Substitutions in a minibinder against an Acetatifactor LytTr domain

The target was a LytTr DNA-binding domain protein from Acetatifactor.

Target sequence: MKITLQKVDGEEEEVIIRYREMTWEISDVVRLLSGGGRRLSGVKEDGEARYYFTPEEVYYFESVDGRIYAYLEKAVYRIRESLEDISEQYAELGIVRCSRTMAVNLYQVEWLKSQPGGRILASLRNGENIVISRRYAGELRRQLRRGGGV

Starting binder sequence: NEKKIEKIAEKFGEKMKEFTGGAIERKDIRRIRAAFLGRFSSPEKAEFFLENLSKKDFLKLYEKYKGSDNSAEALKFMRELVKIVKEKNKKQ

The predicted pose of the binder on its target:
């Protein structure tokens, strides 16, 4: 692997990865540069302080009365982003829409179980269960096959 | 301060068990505690809430909450519970 460094003056910094096939090593570098250093921020209901966290720390995002909440292990923060923004921006981190009001972090799922009506029951590592609606179950199954490699 | 609020949240969890005679499900404790942690950024306000929370007020609202199957209801439950405690203690 050839590494070339170029110092820039006043220009926006960039990383260019040229590859033939997506290897595990290249994928890990892409995750480090695009996802691993990313931060979300949110607030608590009684305060103005802004708390920073990573998308990887979130179990799920939920829309409640027009506001979006991120549910972490020991915190819940109200965020600025929409569920659409979250799912588009963090798809490569395994964050996907699972209903009209929710997006789940698939890397926080402990197990899945098929349910009547084409739904999916997901048990999260924090002990919560969520239901993936039929409308969203197809895309979720597709993403799991990609990660599972069958 | 986050560590102080986390400890107060643990006390709240124990108080919920006591209020319900142990009948509250573990999932409900977890959801309501998360809502508590999303409510308070001040240990003093969190402690005031806990010290002034009555069993009667808690159980009245909890009967409306229990059986719900989502975190949105836990957030609403905590909002209403805090409102009740503030209203009963309107002035210091």
């Amino acid at each position: 692997m050839k590494i070339t460094l170029q110092k820039v003056d006043g220009e926006e910094e960039e990383v260019i990865i040229r590859y033939r096939e997506m290897t595990w090593e290249i994928s890990d570098v892409v995750r480090l540069l695009s996802g691993g250093g990313r931060r979300l921020s949110g607030v608590k209901e009684d305060g103005e302080a802004r708390y920073y966290f990573t998308p990887e720390e979130v179990y799920y995002f939920e829309s409640v009365d027009g506001r979006i909440y991120a549910y972490l292990e020991k915190a819940v923060y109200r965020i600025r982003e929409s569920l659409e923004d979250i799912s588009e921006q963090y798809a490569e981190l395994g964050i996907v829409r699972c209903s009209r009001t929710m997006a789940v972090n698939l890397y926080q799922v402990e197990w899945l179980k098929s349910q009547p009506g084409g739904r999916i029951l997901a048990s999260l590592r924090n002990g919560e269960n969520i239901v993936i609606s039929r409308r969203y179950a197809g895309e979720l199954r597709r993403q799991l096959r990609r990660g599972g490699g069958v | 301060n986050e560590k102080k609020i986390e400890k107060i949240a643990e006390k709240f969890g124990e108080k919920m068990k006591e209020f319900t005679g142990g009948a509250i499900e573990r999932k409900d404790i977890r959801r309501i505690r998360a809502a508590f942690l999303g409510r308070f950024s001040s240990p003093e306000k969190a402690e005031f809430f806990l010290e002034n929370l009555s069993k009667k007020d808690f159980l009245k609202l909890y009967e409306k909450y229990k059986g719900s199957d989502n975190s949105a209801e836990a957030l609403k439950f905590m909002r209403e519970l805090v409102k009740i405690v503030k209203e009963k203690n309107k002035k210091q």

All structures and effects described here were predicted by computation and judged at the binding interface; none was measured.

1. The first variant had isoleucine in place of Arg39, in binder helix 2. The old residue had no assignable contacts, because the starting design could not be placed reliably on the target. The substitution was computed to be favorable, and this became the working design. Ile39 packed against the target's Glu45 and formed a main-chain hydrogen bond with Asp46. A compact nonpolar side chain may have helped seat the backbone against that loop.

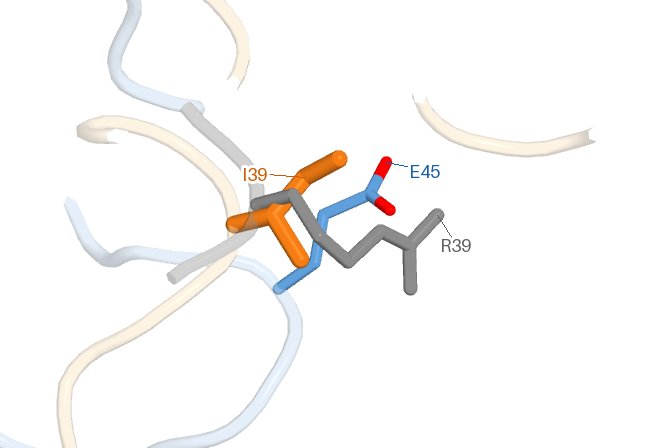
Isoleucine in place of Arg39 near target Glu45, with the old side chain gray, the new one orange and target residues blue. Here and below, any dashes link polar atoms that lie close in one sampled model; a bond that most other predictions lack is treated as absent in the text.

2. Helix 2 next received lysine in place of Arg31 and glutamine in place of Leu37. The arginine had touched target Glu128 and hydrogen-bonded to the Gly127 backbone, while the leucine's backbone bonded to target Lys44. The pair was predicted to be neutral and was not kept. Lys31 lost the Gly127 bond, but the other contacts survived. New contacts from binder Glu2 to target Tyr51 and binder Glu6 to target Lys74 may have compensated.

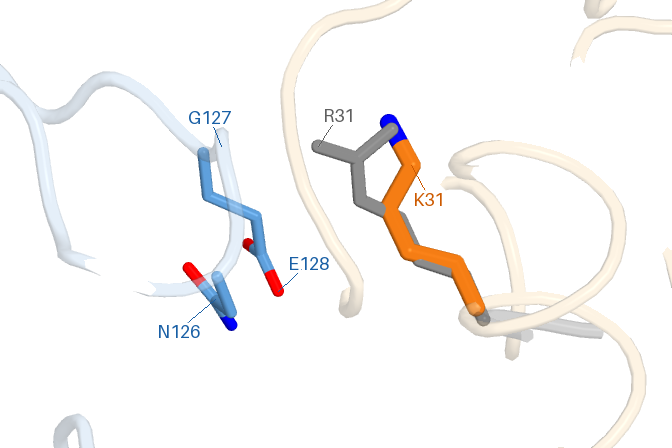
Lysine in place of Arg31, with target Asn126, Gly127 and Glu128.

3. Tryptophan in place of Ile5, a helix 1 residue without lasting target contact, was combined with threonine in place of Ile39, which lay against target Glu45. The prediction was strongly deleterious, and no reliable binding arrangement remained. Threonine may have been too small and polar, or tryptophan too bulky for the binder's fold.

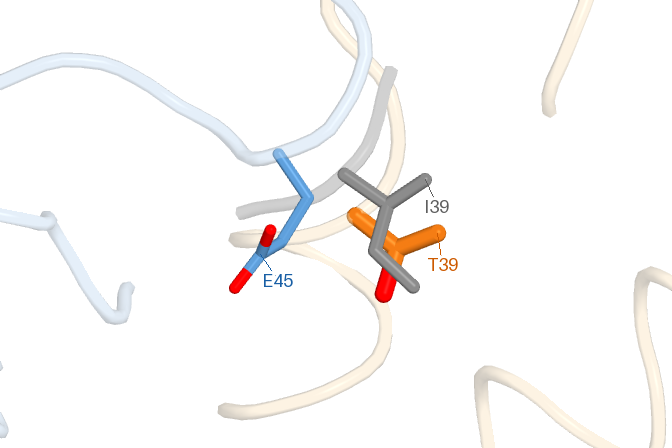
Threonine in place of Ile39, beside target Glu45.

4. This variant carried asparagine in place of Gly38, isoleucine in place of Ser42 and arginine in place of Lys45. Gly38 had made a main-chain hydrogen bond with target Glu45; the other two only grazed Asp46. Together they were predicted to be severely damaging, leaving the binder's position uncertain. Asparagine could have crowded the close backbone approach, although its effect was not isolated.

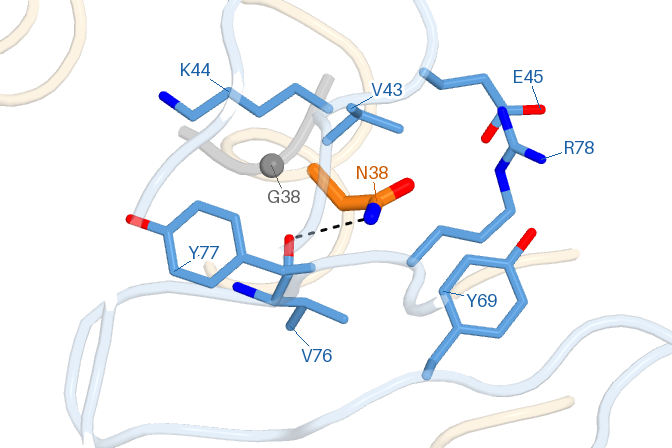
Asparagine in place of Gly38, with target residues including Lys44, Glu45, Tyr69 and Val76.

5. Histidine in place of Arg31 was tried with asparagine in place of both Ser41 and Ser42. Arg31 had engaged target Gly127 and Glu128, loop residue Ser41 had hydrogen-bonded to target Asp46 through backbone and side chain, and Ser42 had brushed it. The set was computed to be highly unfavorable, with no dependable complex. Disturbing both patches at once may have been too costly.

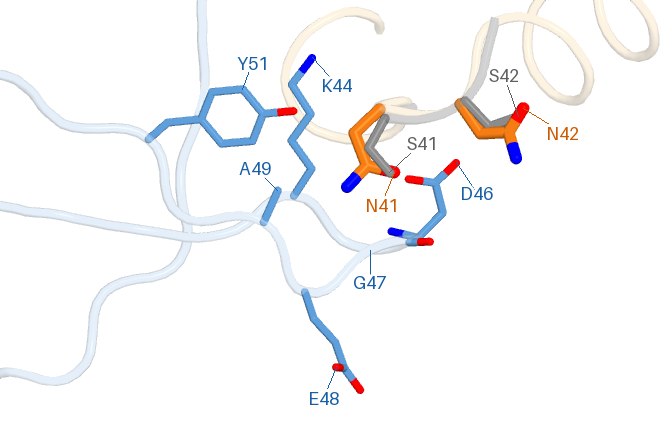
Asparagines in place of Ser41 and Ser42, overlaid on the working design's pose, with target residues including Lys44, Asp46 and Gly47.

6. Glutamine was put in place of Phe40, a loop residue whose backbone hydrogen-bonded to target Lys44. This alone was predicted to be very harmful, and the binder no longer docked convincingly. Since glutamine has the same backbone, that contact does not explain the loss. The aromatic ring may have supported the loop's shape.

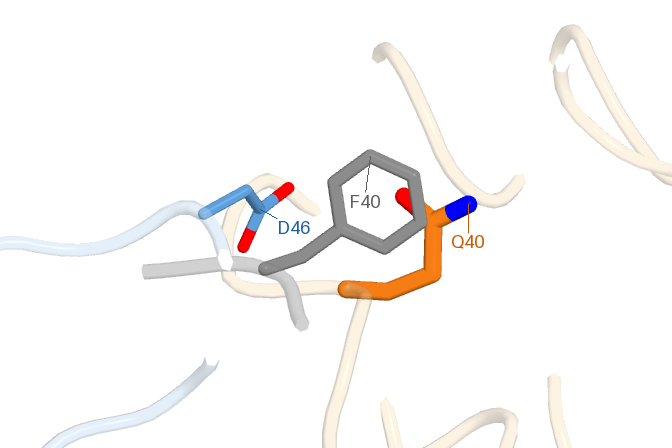
Glutamine in place of Phe40, with target Asp46.

7. Four substitutions came together: threonine in place of Ser41, asparagine in place of Asp69, tyrosine in place of Asn70 and glycine in place of Ser71. Ser41 had bonded to target Asp46. In the loop before helix 5, Asp69 had skimmed target residues 127 to 129 and Asn70 had rested on Glu128. Ser71, in that helix, had bonded to target Tyr60 and Glu128 and packed against Tyr71. The variant was predicted to be strongly deleterious and could not be positioned with confidence. Glycine may have loosened the helix, but any of the four could have contributed.

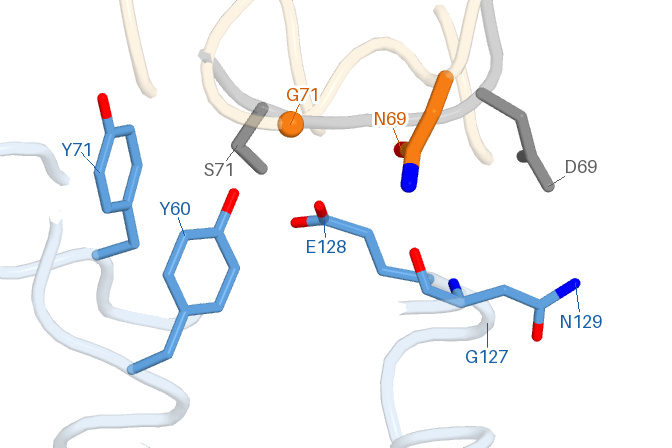
Glycine in place of Ser71 and asparagine in place of Asp69, overlaid on the working design's pose, with target Tyr60, Tyr71 and Gly127 to Asn129.

8. Helix 5 received glutamate in place of Arg79, which had formed a salt bridge with target Glu45 and a hydrogen bond with Tyr69. The charge reversal was computed to be highly unfavorable, and no credible complex emerged. A carboxylate facing the target's acidic Glu45 and nearby Asp65 probably turned attraction into repulsion.

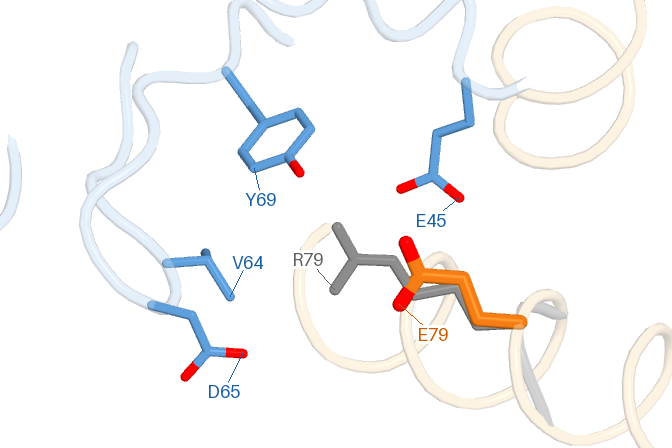
Glutamate in place of Arg79, overlaid on the working design's pose, with target Glu45, Val64, Asp65 and Tyr69.

9. The next variant had valine in place of Ile5, proline in place of Ala34, alanine in place of Gly38 and tryptophan in place of Asn70. Ile5 had lacked a steady partner; on the target, Ala34 had touched Lys74 and Ala75, Gly38 the Glu45 backbone, and Asn70 Glu128. The combination was predicted to be severely damaging, with docking again unresolved. Proline within helix 2 was a plausible cause, since it interrupts helical hydrogen bonding.

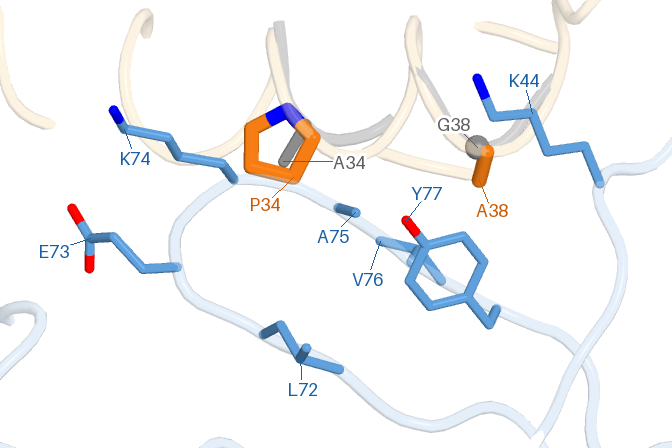
Proline in place of Ala34 and alanine in place of Gly38, overlaid on the working design's pose, with target Lys44 and Leu72 to Tyr77.

10. Alanine in place of Gly38 was tried again, with asparagine in place of Glu2 and threonine in place of Asn70. These residues had met the target's Glu45 backbone, Lys44 (by a salt bridge) and Glu128, respectively. The set was predicted to be highly beneficial and became the working design. The binder shifted: Ala38 kept its backbone bond and packed against target Tyr69 and Val76, Asn2 hydrogen-bonded to Lys44 and Tyr77, and Thr70 made no lasting contact. Binder Ala34 moved from target Lys74 to Tyr71, Leu37 reached Val76, and Arg31 left Gly127 and Glu128. Better nonpolar packing probably helped, though no substitution could be credited alone.

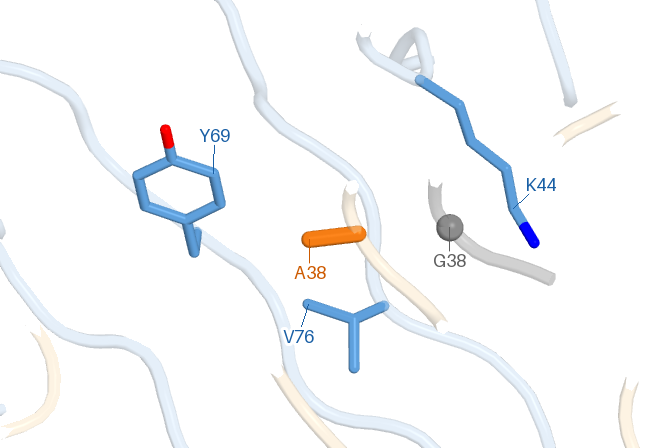
Alanine in place of Gly38, with target Lys44, Tyr69 and Val76.

11. Glycine was put in place of Ala72, a helix 5 residue in faint contact with target Val64 and Asp65. It was computed to be unfavorable and was set aside. Gly72 grazed only Val64. Binder Lys76 and Arg79 gained salt bridges to target Asp65, but Leu37 lost its packing on Val76 and Ala38 on Tyr69. In this setting, the new polar contacts apparently did not repay those losses.

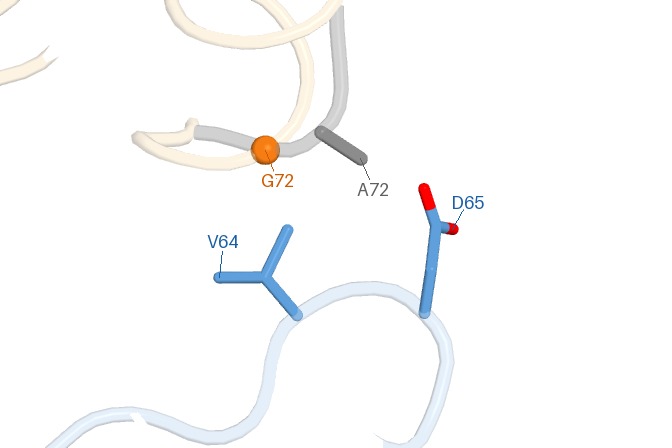
Glycine in place of Ala72, with target Val64 and Asp65.

12. Glycine in place of Ala72 returned alongside tyrosine in place of Ala34, proline in place of Ser71 and arginine in place of Lys86. Ala72 had skimmed target Val64 and Asp65, Ala34 had touched Tyr71, Ser71 had bonded to Glu62 and touched Val64, and Lys86 had lacked a regular partner. Predicted to be advantageous, this variant became the working design. Tyr34 packed against target Tyr71, Val76 and Glu128 and hydrogen-bonded to Asn126 and the Leu72 backbone. Pro71 lay against target Tyr60, Glu62 and Tyr71, the Gly72 backbone bonded to Glu62, Arg86 brushed Asp46, and Arg31 gained a salt bridge to Glu128. The packing lost in variant 11 was lost again, but the new rings probably outweighed it. Proline also suits the start of a helix better than the middle.

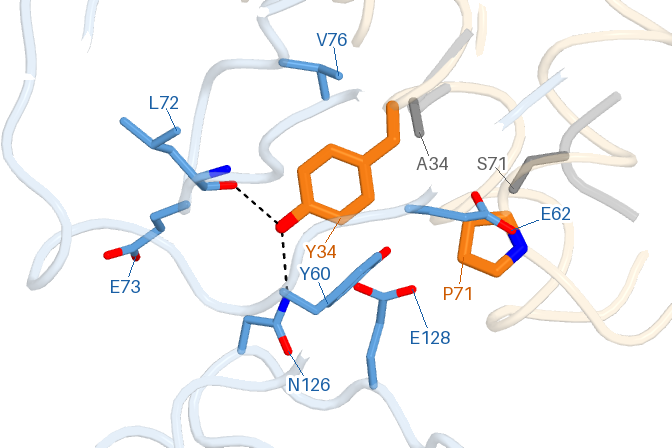
Tyrosine in place of Ala34 and proline in place of Ser71, with target residues including Tyr60, Glu62, Leu72, Val76, Asn126 and Glu128.

13. The loop after helix 2 received isoleucine in place of Phe40 and asparagine in place of Ser41. Phe40 had made a backbone bond to target Lys44, and Ser41 had touched Lys44 and bonded to Asp46. The pair was predicted to be very harmful. Asn41 still contacted both, as well as Gly47, but Ile40 hardly reached Lys44, and binder Leu37 and Ile39 lost their backbone bonds to the target. As in variant 6, the loop seemed to depend on its original side chains for shape.

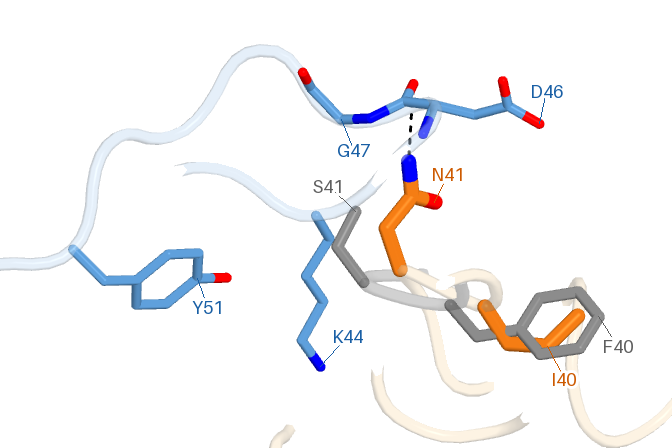
Asparagine in place of Ser41 and isoleucine in place of Phe40, with target Lys44, Asp46, Gly47 and Tyr51.

14. Helix 1 received glutamine in place of Asn2, which had hydrogen-bonded to target Lys44. The substitution was predicted to be neutral, and the working design stood. Gln2 kept that bond and added one to the target's Lys74 backbone, suggesting that either amide could serve.

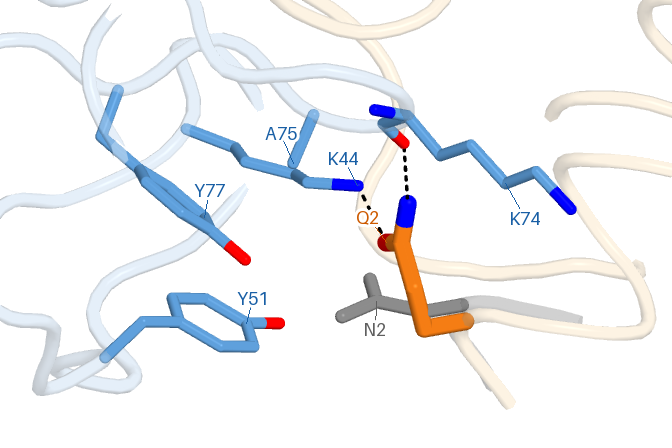
Glutamine in place of Asn2, with target residues including Lys44, Lys74 and Tyr77.

15. Histidine was put in place of Arg79, which by now formed salt bridges with target Glu45 and Asp65, bonded to Tyr69 and lay near the like-charged Arg67. It was predicted to be tolerated, without gain, and was not adopted. His79 packed against and hydrogen-bonded to Glu45, while some binder contacts with target Lys44 and Lys74 lapsed. Relief of repulsion from Arg67 may have offset the losses. Taken with variant 8, this suggested that avoiding negative charge mattered more than supplying positive charge.

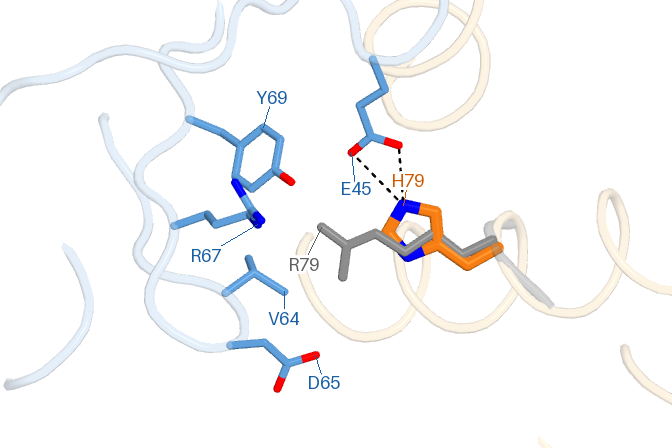
Histidine in place of Arg79, with target Glu45, Val64, Asp65, Arg67 and Tyr69.

16. Phenylalanine in place of Tyr34 was paired with valine in place of Leu75. Tyr34 had combined ring packing with bonds to target Leu72 and Asn126; Leu75, in helix 5, had packed against target Val64 and Tyr69. The pair was computed to be strongly unfavorable. Both new residues kept their packing partners, but Phe34 lacked the hydrogen bonds, and binder Arg30 and Arg31 lost contacts around target Glu128. The missing hydroxyl was the likelier cause, although the shorter valine may have contributed.

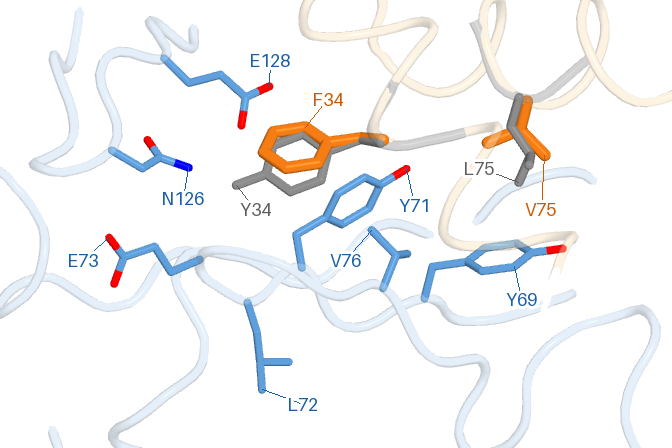
Phenylalanine in place of Tyr34 and valine in place of Leu75, with target residues including Tyr69, Tyr71, Leu72, Asn126 and Glu128.

17. Valine in place of Glu6, which had packed against target Lys74, accompanied arginine in place of Lys45, a helix 3 residue that had touched target Asp46 and bonded to its backbone. The pair was predicted to be helpful and was kept. Val6 retained the packing, Arg45 kept the backbone bond and added a salt bridge to Asp46, and Asn2 gained a bond to the Lys74 backbone. The salt bridge may explain the gain; arginine here had evidently not been enough to rescue variant 4.

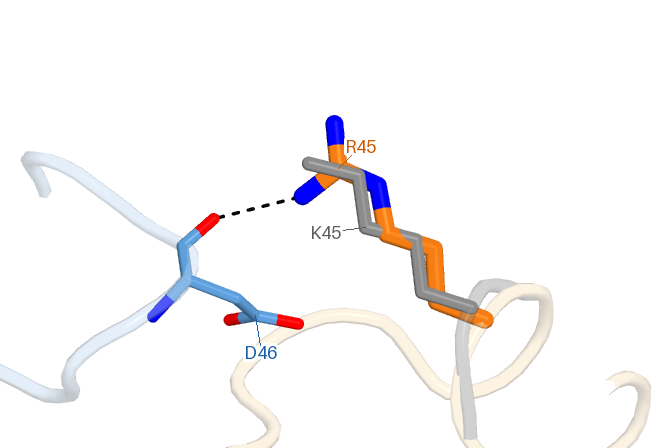
Arginine in place of Lys45, beside target Asp46.

Variant 17 was the best overall, carrying the substitutions from variants 1, 10, 12 and 17. Its interface was confidently modelled and was computed to be far more favorable than that of the start.

Final binder sequence: NNKKIVKIAEKFGEKMKEFTGGAIERKDIRRIRYAFLAIFSSPERAEFFLENLSKKDFLKLYEKYKGSDTPGEALKFMRELVKIVREKNKKQ

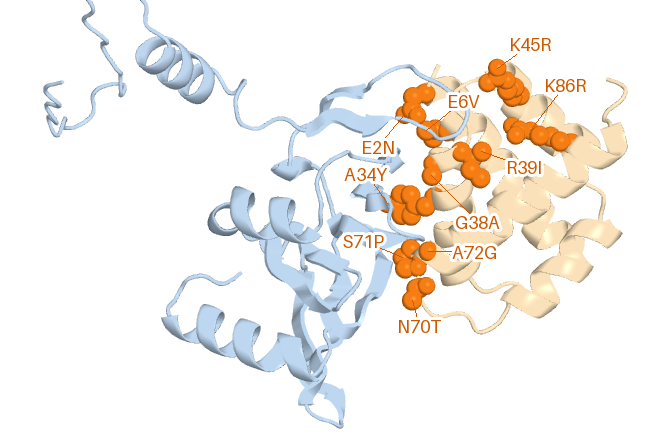
The final complex, with the target pale blue, the binder pale orange and side chains that differ from the start as orange spheres.

The predictions favored a binder that held the target's Lys44 to Asp46 loop through the backbone of binder residues 37 to 41, with isoleucine at 39, phenylalanine at 40 and serine at 41. An amide at binder position 2 and arginine at 45 flanked this grip. The target's nonpolar surface around Tyr60, Val64, Tyr69, Tyr71 and Val76 was best met by a small alanine at 38, proline at 71, leucine at 75 and tyrosine at 34, whose hydroxyl could also reach Leu72 and Asn126. Basic residues at 31, 76 and 79 complemented target Glu128, Asp65 and Glu45, although histidine sufficed at 79.

The predictions most clearly disfavored an acid at binder position 79, glutamine at 40, and glycine at 72 without its accompanying substitutions. On the less certain evidence of combined substitutions, they also argued against replacing Ser41, removing the hydroxyl of Tyr34 or putting proline within helix 2.